The starting design was an antibody Fv modelled against an Rrf2 family transcriptional regulator from Photobacterium damselae. It sat across a mostly helical face of the target and the adjoining loops, with both VH and VL in contact. All structures and rankings here were computed, and none was confirmed by experiment.

Target: MTGPQFIAINILIHISINKKITSRELAISTSSSVSYIEQILAVLKRDGYIKSSRGPGGGYTLNKDAKKIAIIQVLNSFNNKTLNKIEQEIYRSVYHNIKTLTLYDISQKIPSVCLEEILIN

Starting design: VH: QVQLQESGPGLVKPSQTLSLTCSFSGFSLGDTQYPYGWIRQPSGKGLEWLAYIIFGELKYYNPSLKSRLTISKDTSKNQVSLKITSVTAADTAVYFCARGDVVFFDYWGQGTLVTVSS VL: DIQMTQSTSSLSASVGDRVTITCRASQRIGKNLAWYQQKPGKAVKLLIYYADSLESGVPSRFSGSGSGTDYTLTISSLQQEDFATYFCQQAYGSTLTFGQGTKLEIK

Structure prediction before any mutation:
């Protein structure tokens, strides 16, 4: 798992738990720059996982049910090359073993994290 | 609105290759996160999964038919295709294309009947 | 291959009845199960995914339950438009397999 893939999954978990969260709040929670977080959010929005909210405060919400966000799909959103035969066989094995692992499944194993606790820490 | 439409030959002679095309509207196949699949239903029988393609290039086939099946995706035409070689009467069915979000198909076409007959 | 068995091929019921349709997997599949509705001349419709999650736009009278190998689709108060064939589908294995279908006929 690469750095952007790991951060992307963290971002989606925080959005899922908090229902709505800003890029600044996500930068704090992931110990990353706002600029880097916004680059990752752009990919997640492009691929239909999240949508932006308008108006005061702004922020991001999930664009589809967490049970319909497969972790393997999110990992693929950050792969930007055509897979060669070796890579295809690796992905085939990974996909087979985790194809039904969803954002919802992971969110059920993580203790609740409120926005106020994130901002303090 | 996502819509899917199958297109096929209607009638195919035994031993020929059956070619099916699924055209998508309201959605671009350039988005690689969704599986696209083909399912068939012989008259009065159940559903049989044939193939799906995900991440643009990962292809999965029903093992009982794998040597005869080819699934492909043409992003420029917004189409997914299936070929079945060496058809017999057993390949007579209604053929559906579908899109999933993981491995559950939430959008289906209306289906197209293909008859294999001399 | 994981075989999916719907032991009842046909079921008759009246409008307003509570109807239960069952599906059994040949091995444990967890929550990797969906239910579909098929009506003549119409596109197949996803009702339930992940064993018990209701698809958007599906009436709340539909519900799913089960884990492991035994699954049920329940219609709490049967409506005339629910006349259809119902299929379960597993997604745990390397292939996708469907149950044979249960045809629901309204008396």
């Amino acid at each position: 798992m690469t750095g952007p893939q790991f951060i992307a999954i963290n971002i989606l978990i925080h959005i899922s738990i908090n229902k709505k969260i800003t890029s600044r709040e996500l930068a704090i929670s992931t110990s990353s720059s706002v600029s880097y977080i916004e680059q990752i959010l752009a990919v997640l929005k492009r691929d239909g996982y999240i949508k932006s909210s308008r108006g005061p405060g702004g922020g991001y919400t999930l664009n589809k049910d967490a049970k319909k966000i497969a972790i393997i799909q999110v990992l693929n959103s950050f792969n930007n090359k055509t897979l060669n035969k070796i890579e295809q066989e690796i992905y085939r094995s990974v996909y087979h073993n985790i194809k039904t692992l969803t954002l919802y499944d992971i969110s059920q194993k993580i203790p609740s994290v409120c926005l106020e606790e994130i901002l303090i820490n | 609105q996502v819509q899917l439409q199958e297109s096929g030959p209607g009638l195919v002679k035994p031993s020929q290759t059956l070619s099916l095309t699924c055209s998508f509207s309201g959605f671009s196949l350039g988005d690689t996160q969704y599986p696209y699949g083909w399912i068939r239903q012989p008259s009065g029988k159940g559903l049989e999964w044939l193939a799906y393609i995900i991440f643009g290039e990962l292809k999965y086939y029903n093992p009982s038919l794998k040597s005869r099946l080819t699934i492909s995706k043409d992003t420029s035409k917004n189409q997914v295709s299936l070929k079945i070689t060496s058809v017999t009467a057993a390949d007579t069915a209604v053929y559906f294309c579908a899109r999933g979000d993981v491995v559950f198909f939430d959008y289906w076409g209306q289906g197209t009947l293909v008859t294999v007959s001399s | 291959d994981i075989q999916m068995t719907q032991s009842t091929s046909s079921l008759s019921a009246s409008v307003g009845d509570r109807v239960t349709i069952t599906c059994r997997a040949s091995q444990r599949i967890g929550k990797n199960l969906a239910w579909y509705q098929q009506k003549p001349g119409k596109a197949v419709k996803l009702l339930i995914y992940y064993a018990d999650s209701l698809e958007s736009g599906v009436p709340s009278r539909f519900s799913g339950s089960g884990s492991g190998t035994d699954y049920t689709l329940t219609i709490s108060s049967l409506q005339q438009e629910d006349f259809a064939t119902y299929f379960c589908q597993q997604a745990y294995g390397s292939t996708l397999t469907f149950g044979q279908g249960t045809k629901l006929e309204i008396k």

Numbering is sequential along each chain rather than by an antibody scheme, and residues marked VH or VL belong to the binder. VH Tyr52, Ile54, Phe55 and Tyr60, all in CDR-H2, gathered around target Tyr95. VH Asp101, VH Asp106 and VL Glu55 formed salt bridges with target Lys68, while VL Tyr50, Asp52 and Ser53 met the neighbouring target Lys67. CDR-L1 and CDR-L3 reached the target loop carrying Lys99 and Thr100. Each variant was made from the working design, the highest ranked up to that point, and compared with it.

VL N32R, in CDR-L1, ranked higher than the start. The asparagine had rested against target Thr100 and hydrogen-bonded to it. Arginine did the same, and added a hydrogen bond to that residue's backbone and a salt bridge to target Asp105. Its length and positive charge probably let it engage the loop and the nearby acid together. Some contacts dropped out elsewhere, including the salt bridge from VH Asp101 to target Lys68, but the variant became the working design.

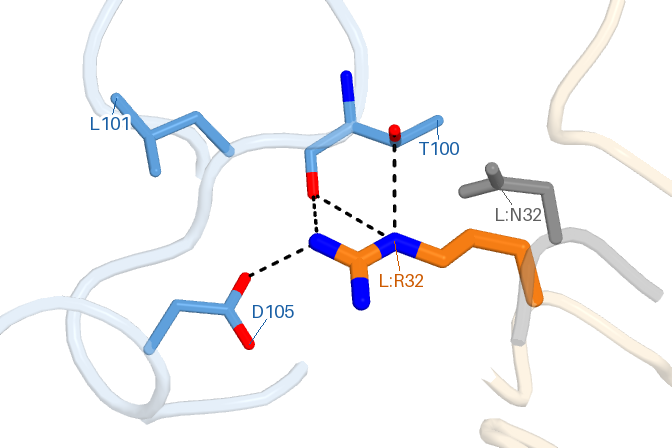
VL N32R, with the old side chain in gray, the new one in orange, and target Thr100, Leu101 and Asp105 in blue. Dashes in these pictures mark polar contacts in a single prediction; only those that persist from model to model count as bonds in the text.

VL S94L, in CDR-L3, also ranked higher. Serine had only grazed target His96 and Lys99, whereas leucine lay against the rings of target Tyr95 and His96. A larger nonpolar side chain plausibly covered helical surface that serine had left open. Among other shifts, VH Tyr52 regained a hydrogen bond to target Tyr95, VL Tyr92 settled against target Thr100, and VH Asp101 came to rest on target Lys64. The edit was carried forward alongside N32R.

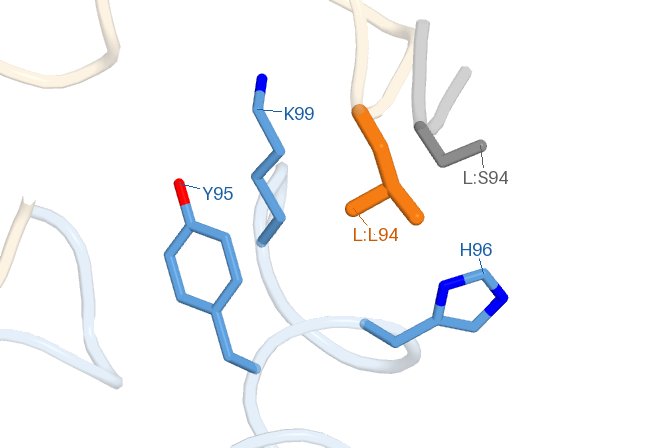
VL S94L beside target Tyr95, His96 and Lys99.

With VL Y92F, also in CDR-L3, the ranking was essentially unchanged. Either ring lay against target Thr100, so the tyrosine hydroxyl appeared to contribute little there. The working design kept its tyrosine.

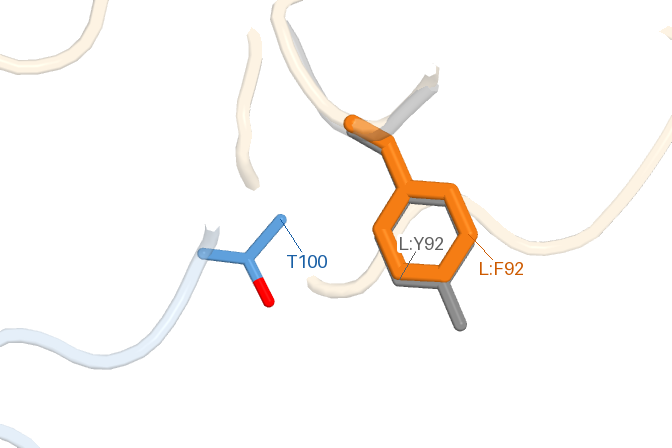
VL Y92F next to target Thr100.

VL Y50L, in CDR-L2, ranked far lower and was set aside. The tyrosine had packed against target Lys67 and Tyr104 while hydrogen-bonding to target Asp105. Leucine held on to the lysine alone. It was still hydrophobic, but it had no hydroxyl to offer the acid and apparently lacked the reach to span this patch.

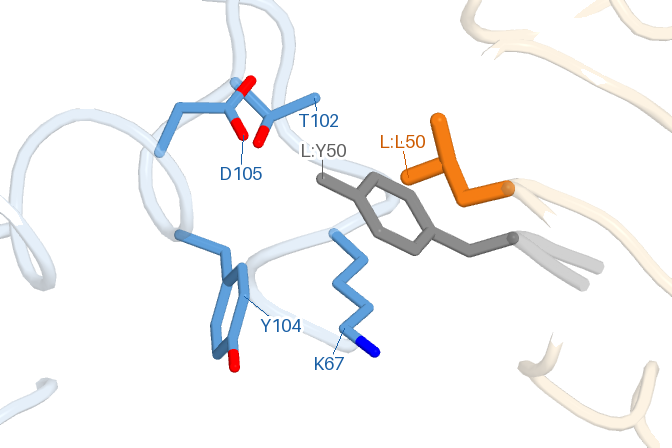
VL Y50L with target Lys67, Thr102, Tyr104 and Asp105.

VL E55W, further along CDR-L2, ranked far below the working design. Tryptophan lay against target Lys68 but could not replace the glutamate's salt bridge, and the bridge from VH Asp106 to the same lysine disappeared too. The bulky ring may have disturbed the whole acidic cluster around that charge. New hydrogen bonds from VH Thr32 and Gln33 did not compensate, and glutamate stayed.

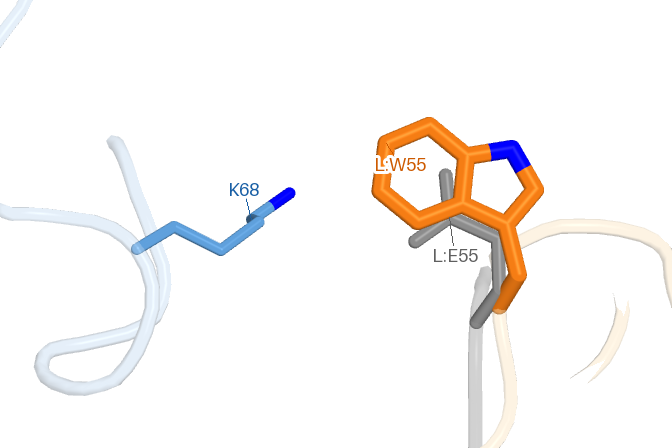
VL E55W beside target Lys68.

VL Y50F ranked lower, though by less than leucine had at this position. Phenylalanine preserved the packing against target Lys67 and Tyr104 and gave up the hydrogen bond to target Asp105. Taken with Y50L, this suggested that ring and hydroxyl each contributed, and tyrosine was retained. The same chemical change had made no clear difference at VL position 92, where the hydroxyl had no hydrogen-bond partner on the target.

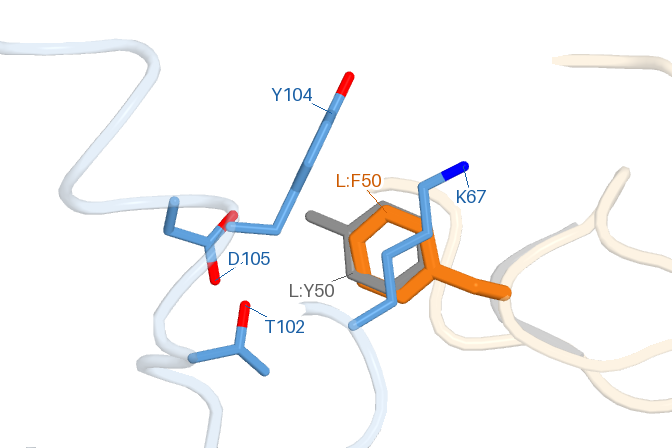
VL Y50F among target Lys67, Thr102, Tyr104 and Asp105.

The VL Y50N variant ranked far lower and was not kept. The prediction did not settle on a reliable arrangement of the complex, so no contacts could be assigned to the asparagine. A short polar side chain would be unlikely to cover target Lys67 and Tyr104 and still reach Asp105 as tyrosine had, but that was an inference from chemistry alone.

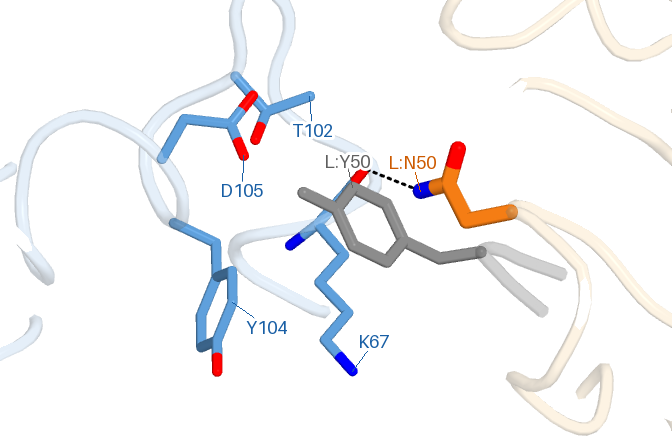
VL Y50N, shown with target Lys67, Thr102, Tyr104 and Asp105.

VH D101W, in CDR-H3, lowered the ranking. In the working design, the aspartate lay against target Lys64 and Lys68, with a salt bridge to the former and a hydrogen bond to target Gln73. Tryptophan touched target Lys67 and Lys68 but made neither polar interaction, and VH Asp106 again lost its salt bridge. As at VL position 55, extra nonpolar surface seemed a poor exchange for a negative charge among these lysines. Aspartate was retained.

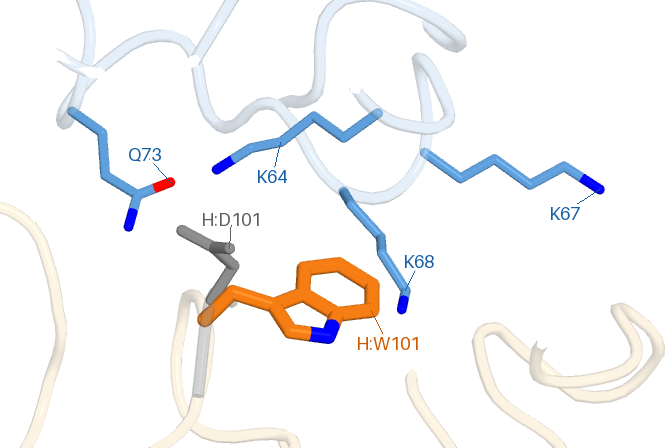
VH D101W with target Lys64, Lys67, Lys68 and Gln73.

VL Y50E came out far lower than the working design and was dropped. Glutamate touched target Lys67 without forming a salt bridge, and the tyrosine's contacts with target Tyr104 and Asp105 were gone. A nearby lysine was evidently not enough to make an acid suitable. Repulsion from target Asp105 may have contributed, although neutral leucine had lost the same contacts and also fallen far.

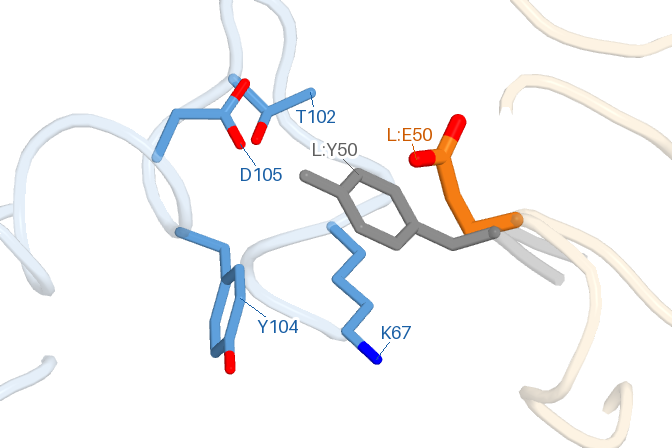
VL Y50E near target Lys67, Thr102, Tyr104 and Asp105.

In CDR-H2, VH Y60F ranked lower. Phenylalanine kept the tyrosine's contact with target Tyr95 and added one with target Arg92, so its own contacts did not explain the drop. Elsewhere, VL Leu94 came away from target Tyr95 and VL Tyr92 from target Thr100, which may have reflected a small shift in how the Fv sat. The tyrosine remained in place.

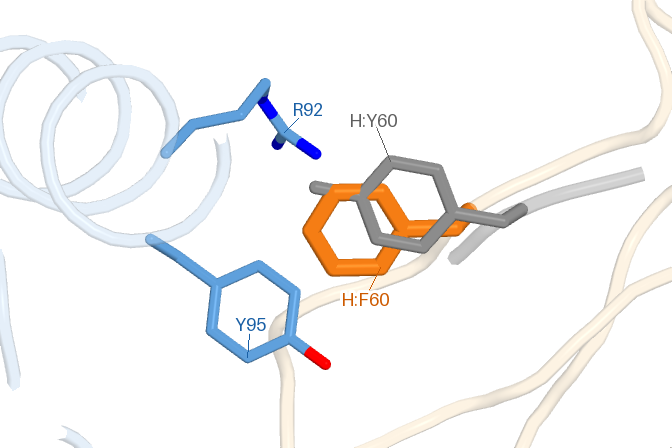
VH Y60F beside target Arg92 and Tyr95.

VL R32Y ranked lower than the working design. Like arginine, tyrosine rested on target Thr100 and hydrogen-bonded to its backbone, but it met target Asp105 with a hydrogen bond in place of a salt bridge. With so much else preserved, the comparison pointed to positive charge as the likely advantage of arginine over both tyrosine and the original asparagine. Arginine was kept.

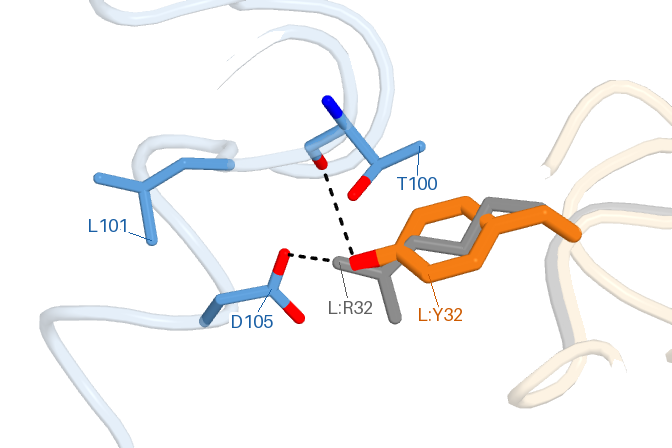
VL R32Y with target Thr100, Leu101 and Asp105.

VL Y49K, at the framework position just before CDR-L2, sent the ranking far lower and was discarded. The tyrosine had hydrogen-bonded to target Asp65 and lain against that residue, Lys67 and Lys68. The variant's placement on the target was too uncertain for its contacts to be read. Losing the ring and bringing a positive charge close to the target's lysines were both plausible causes.

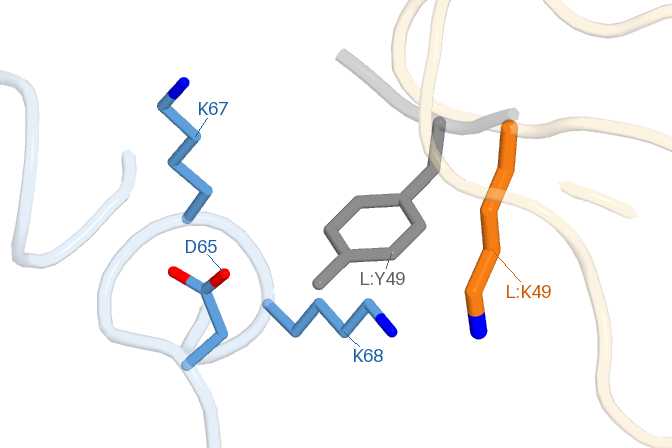
VL Y49K alongside target Asp65, Lys67 and Lys68.

VL D52R, a charge reversal in CDR-L2, ranked far lower as well. Aspartate had formed a salt bridge with target Lys67, whereas arginine found no consistent partner on the target. The edit probably replaced an attraction with a repulsion, and the working design kept aspartate.

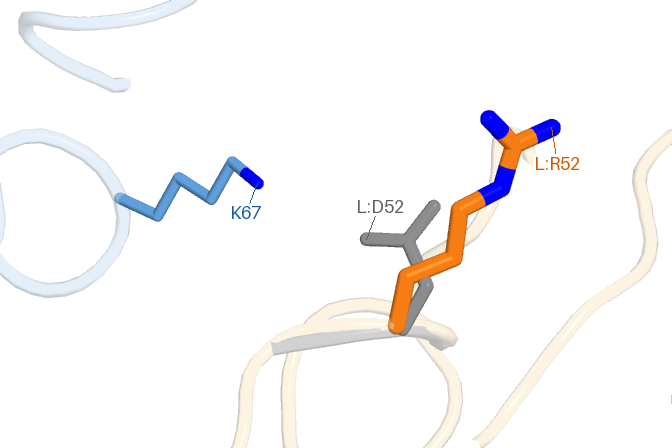
VL D52R next to target Lys67.

VL E55T ranked lower and was not carried forward. Short and uncharged, threonine lost the salt bridge to target Lys68 and made no lasting contact in its place. The drop was smaller than with tryptophan, perhaps because the bridge from VH Asp106 to that lysine survived. Both variants were consistent with a preference for an acid here.

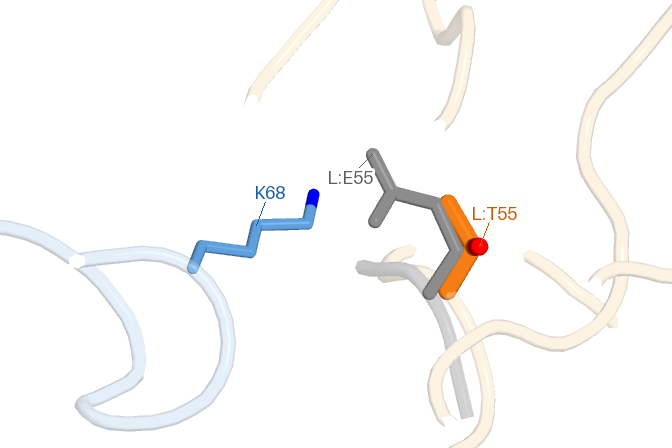
VL E55T with target Lys68.

VH F55M, in CDR-H2, ranked higher and entered the working design. Phenylalanine had been lying against target Ile72, Gln73 and Asn76. Methionine kept those contacts and also reached target Tyr95, which phenylalanine had touched in the starting design but no longer did. A flexible nonpolar chain may have fitted between these helical segments more easily than a rigid ring.

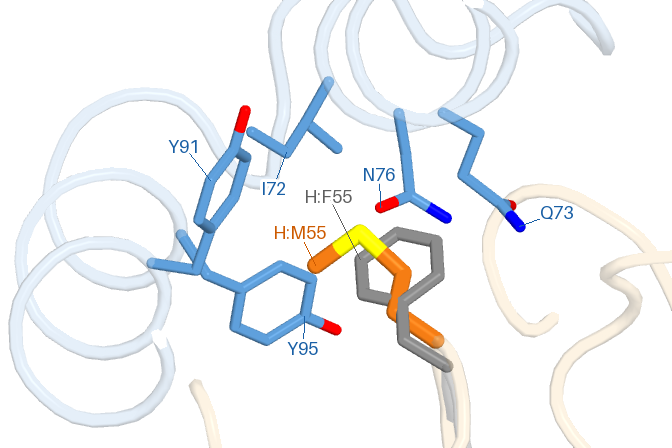
VH F55M among target Ile72, Gln73, Asn76, Tyr91 and Tyr95.

The best design overall combined VL N32R, VL S94L and VH F55M. It ranked far higher than the start, and its interface was predicted with confidence.

Final design: VH: QVQLQESGPGLVKPSQTLSLTCSFSGFSLGDTQYPYGWIRQPSGKGLEWLAYIIMGELKYYNPSLKSRLTISKDTSKNQVSLKITSVTAADTAVYFCARGDVVFFDYWGQGTLVTVSS VL: DIQMTQSTSSLSASVGDRVTITCRASQRIGKRLAWYQQKPGKAVKLLIYYADSLESGVPSRFSGSGSGTDYTLTISSLQQEDFATYFCQQAYGLTLTFGQGTKLEIK

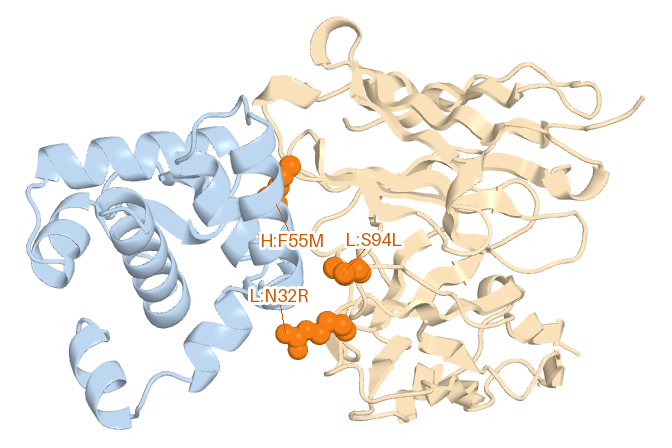
The whole final complex, with the target in pale blue, the binder in pale orange, and the side chains changed by VL N32R, VL S94L and VH F55M as orange spheres.

Along the target's lysine-rich stretch, the predictions favored acids placed to form salt bridges: VH Asp101 for target Lys64, VL Asp52 for target Lys67, and VL Glu55 for target Lys68, joined there by the untested VH Asp106. Beside them they favored tyrosine at VL 49 and VL 50, where each ring supplied packing and the hydroxyls reached target Asp65 and Asp105 respectively. Target Asp105 was also best served by a long, positive side chain at VL 32. Around target Tyr95 and His96, the preference was for mostly nonpolar packing, with leucine at VL 94, methionine at VH 55 and tyrosine at VH 60, while VL 92 accepted either tyrosine or phenylalanine against target Thr100. The changes to avoid, on these predictions, were putting positive charge at VL 49 or VL 52, exchanging the lysine-facing acids for neutral side chains, stripping the hydroxyl from VL Tyr50 or VH Tyr60, and giving up the aromatic ring at VL 50.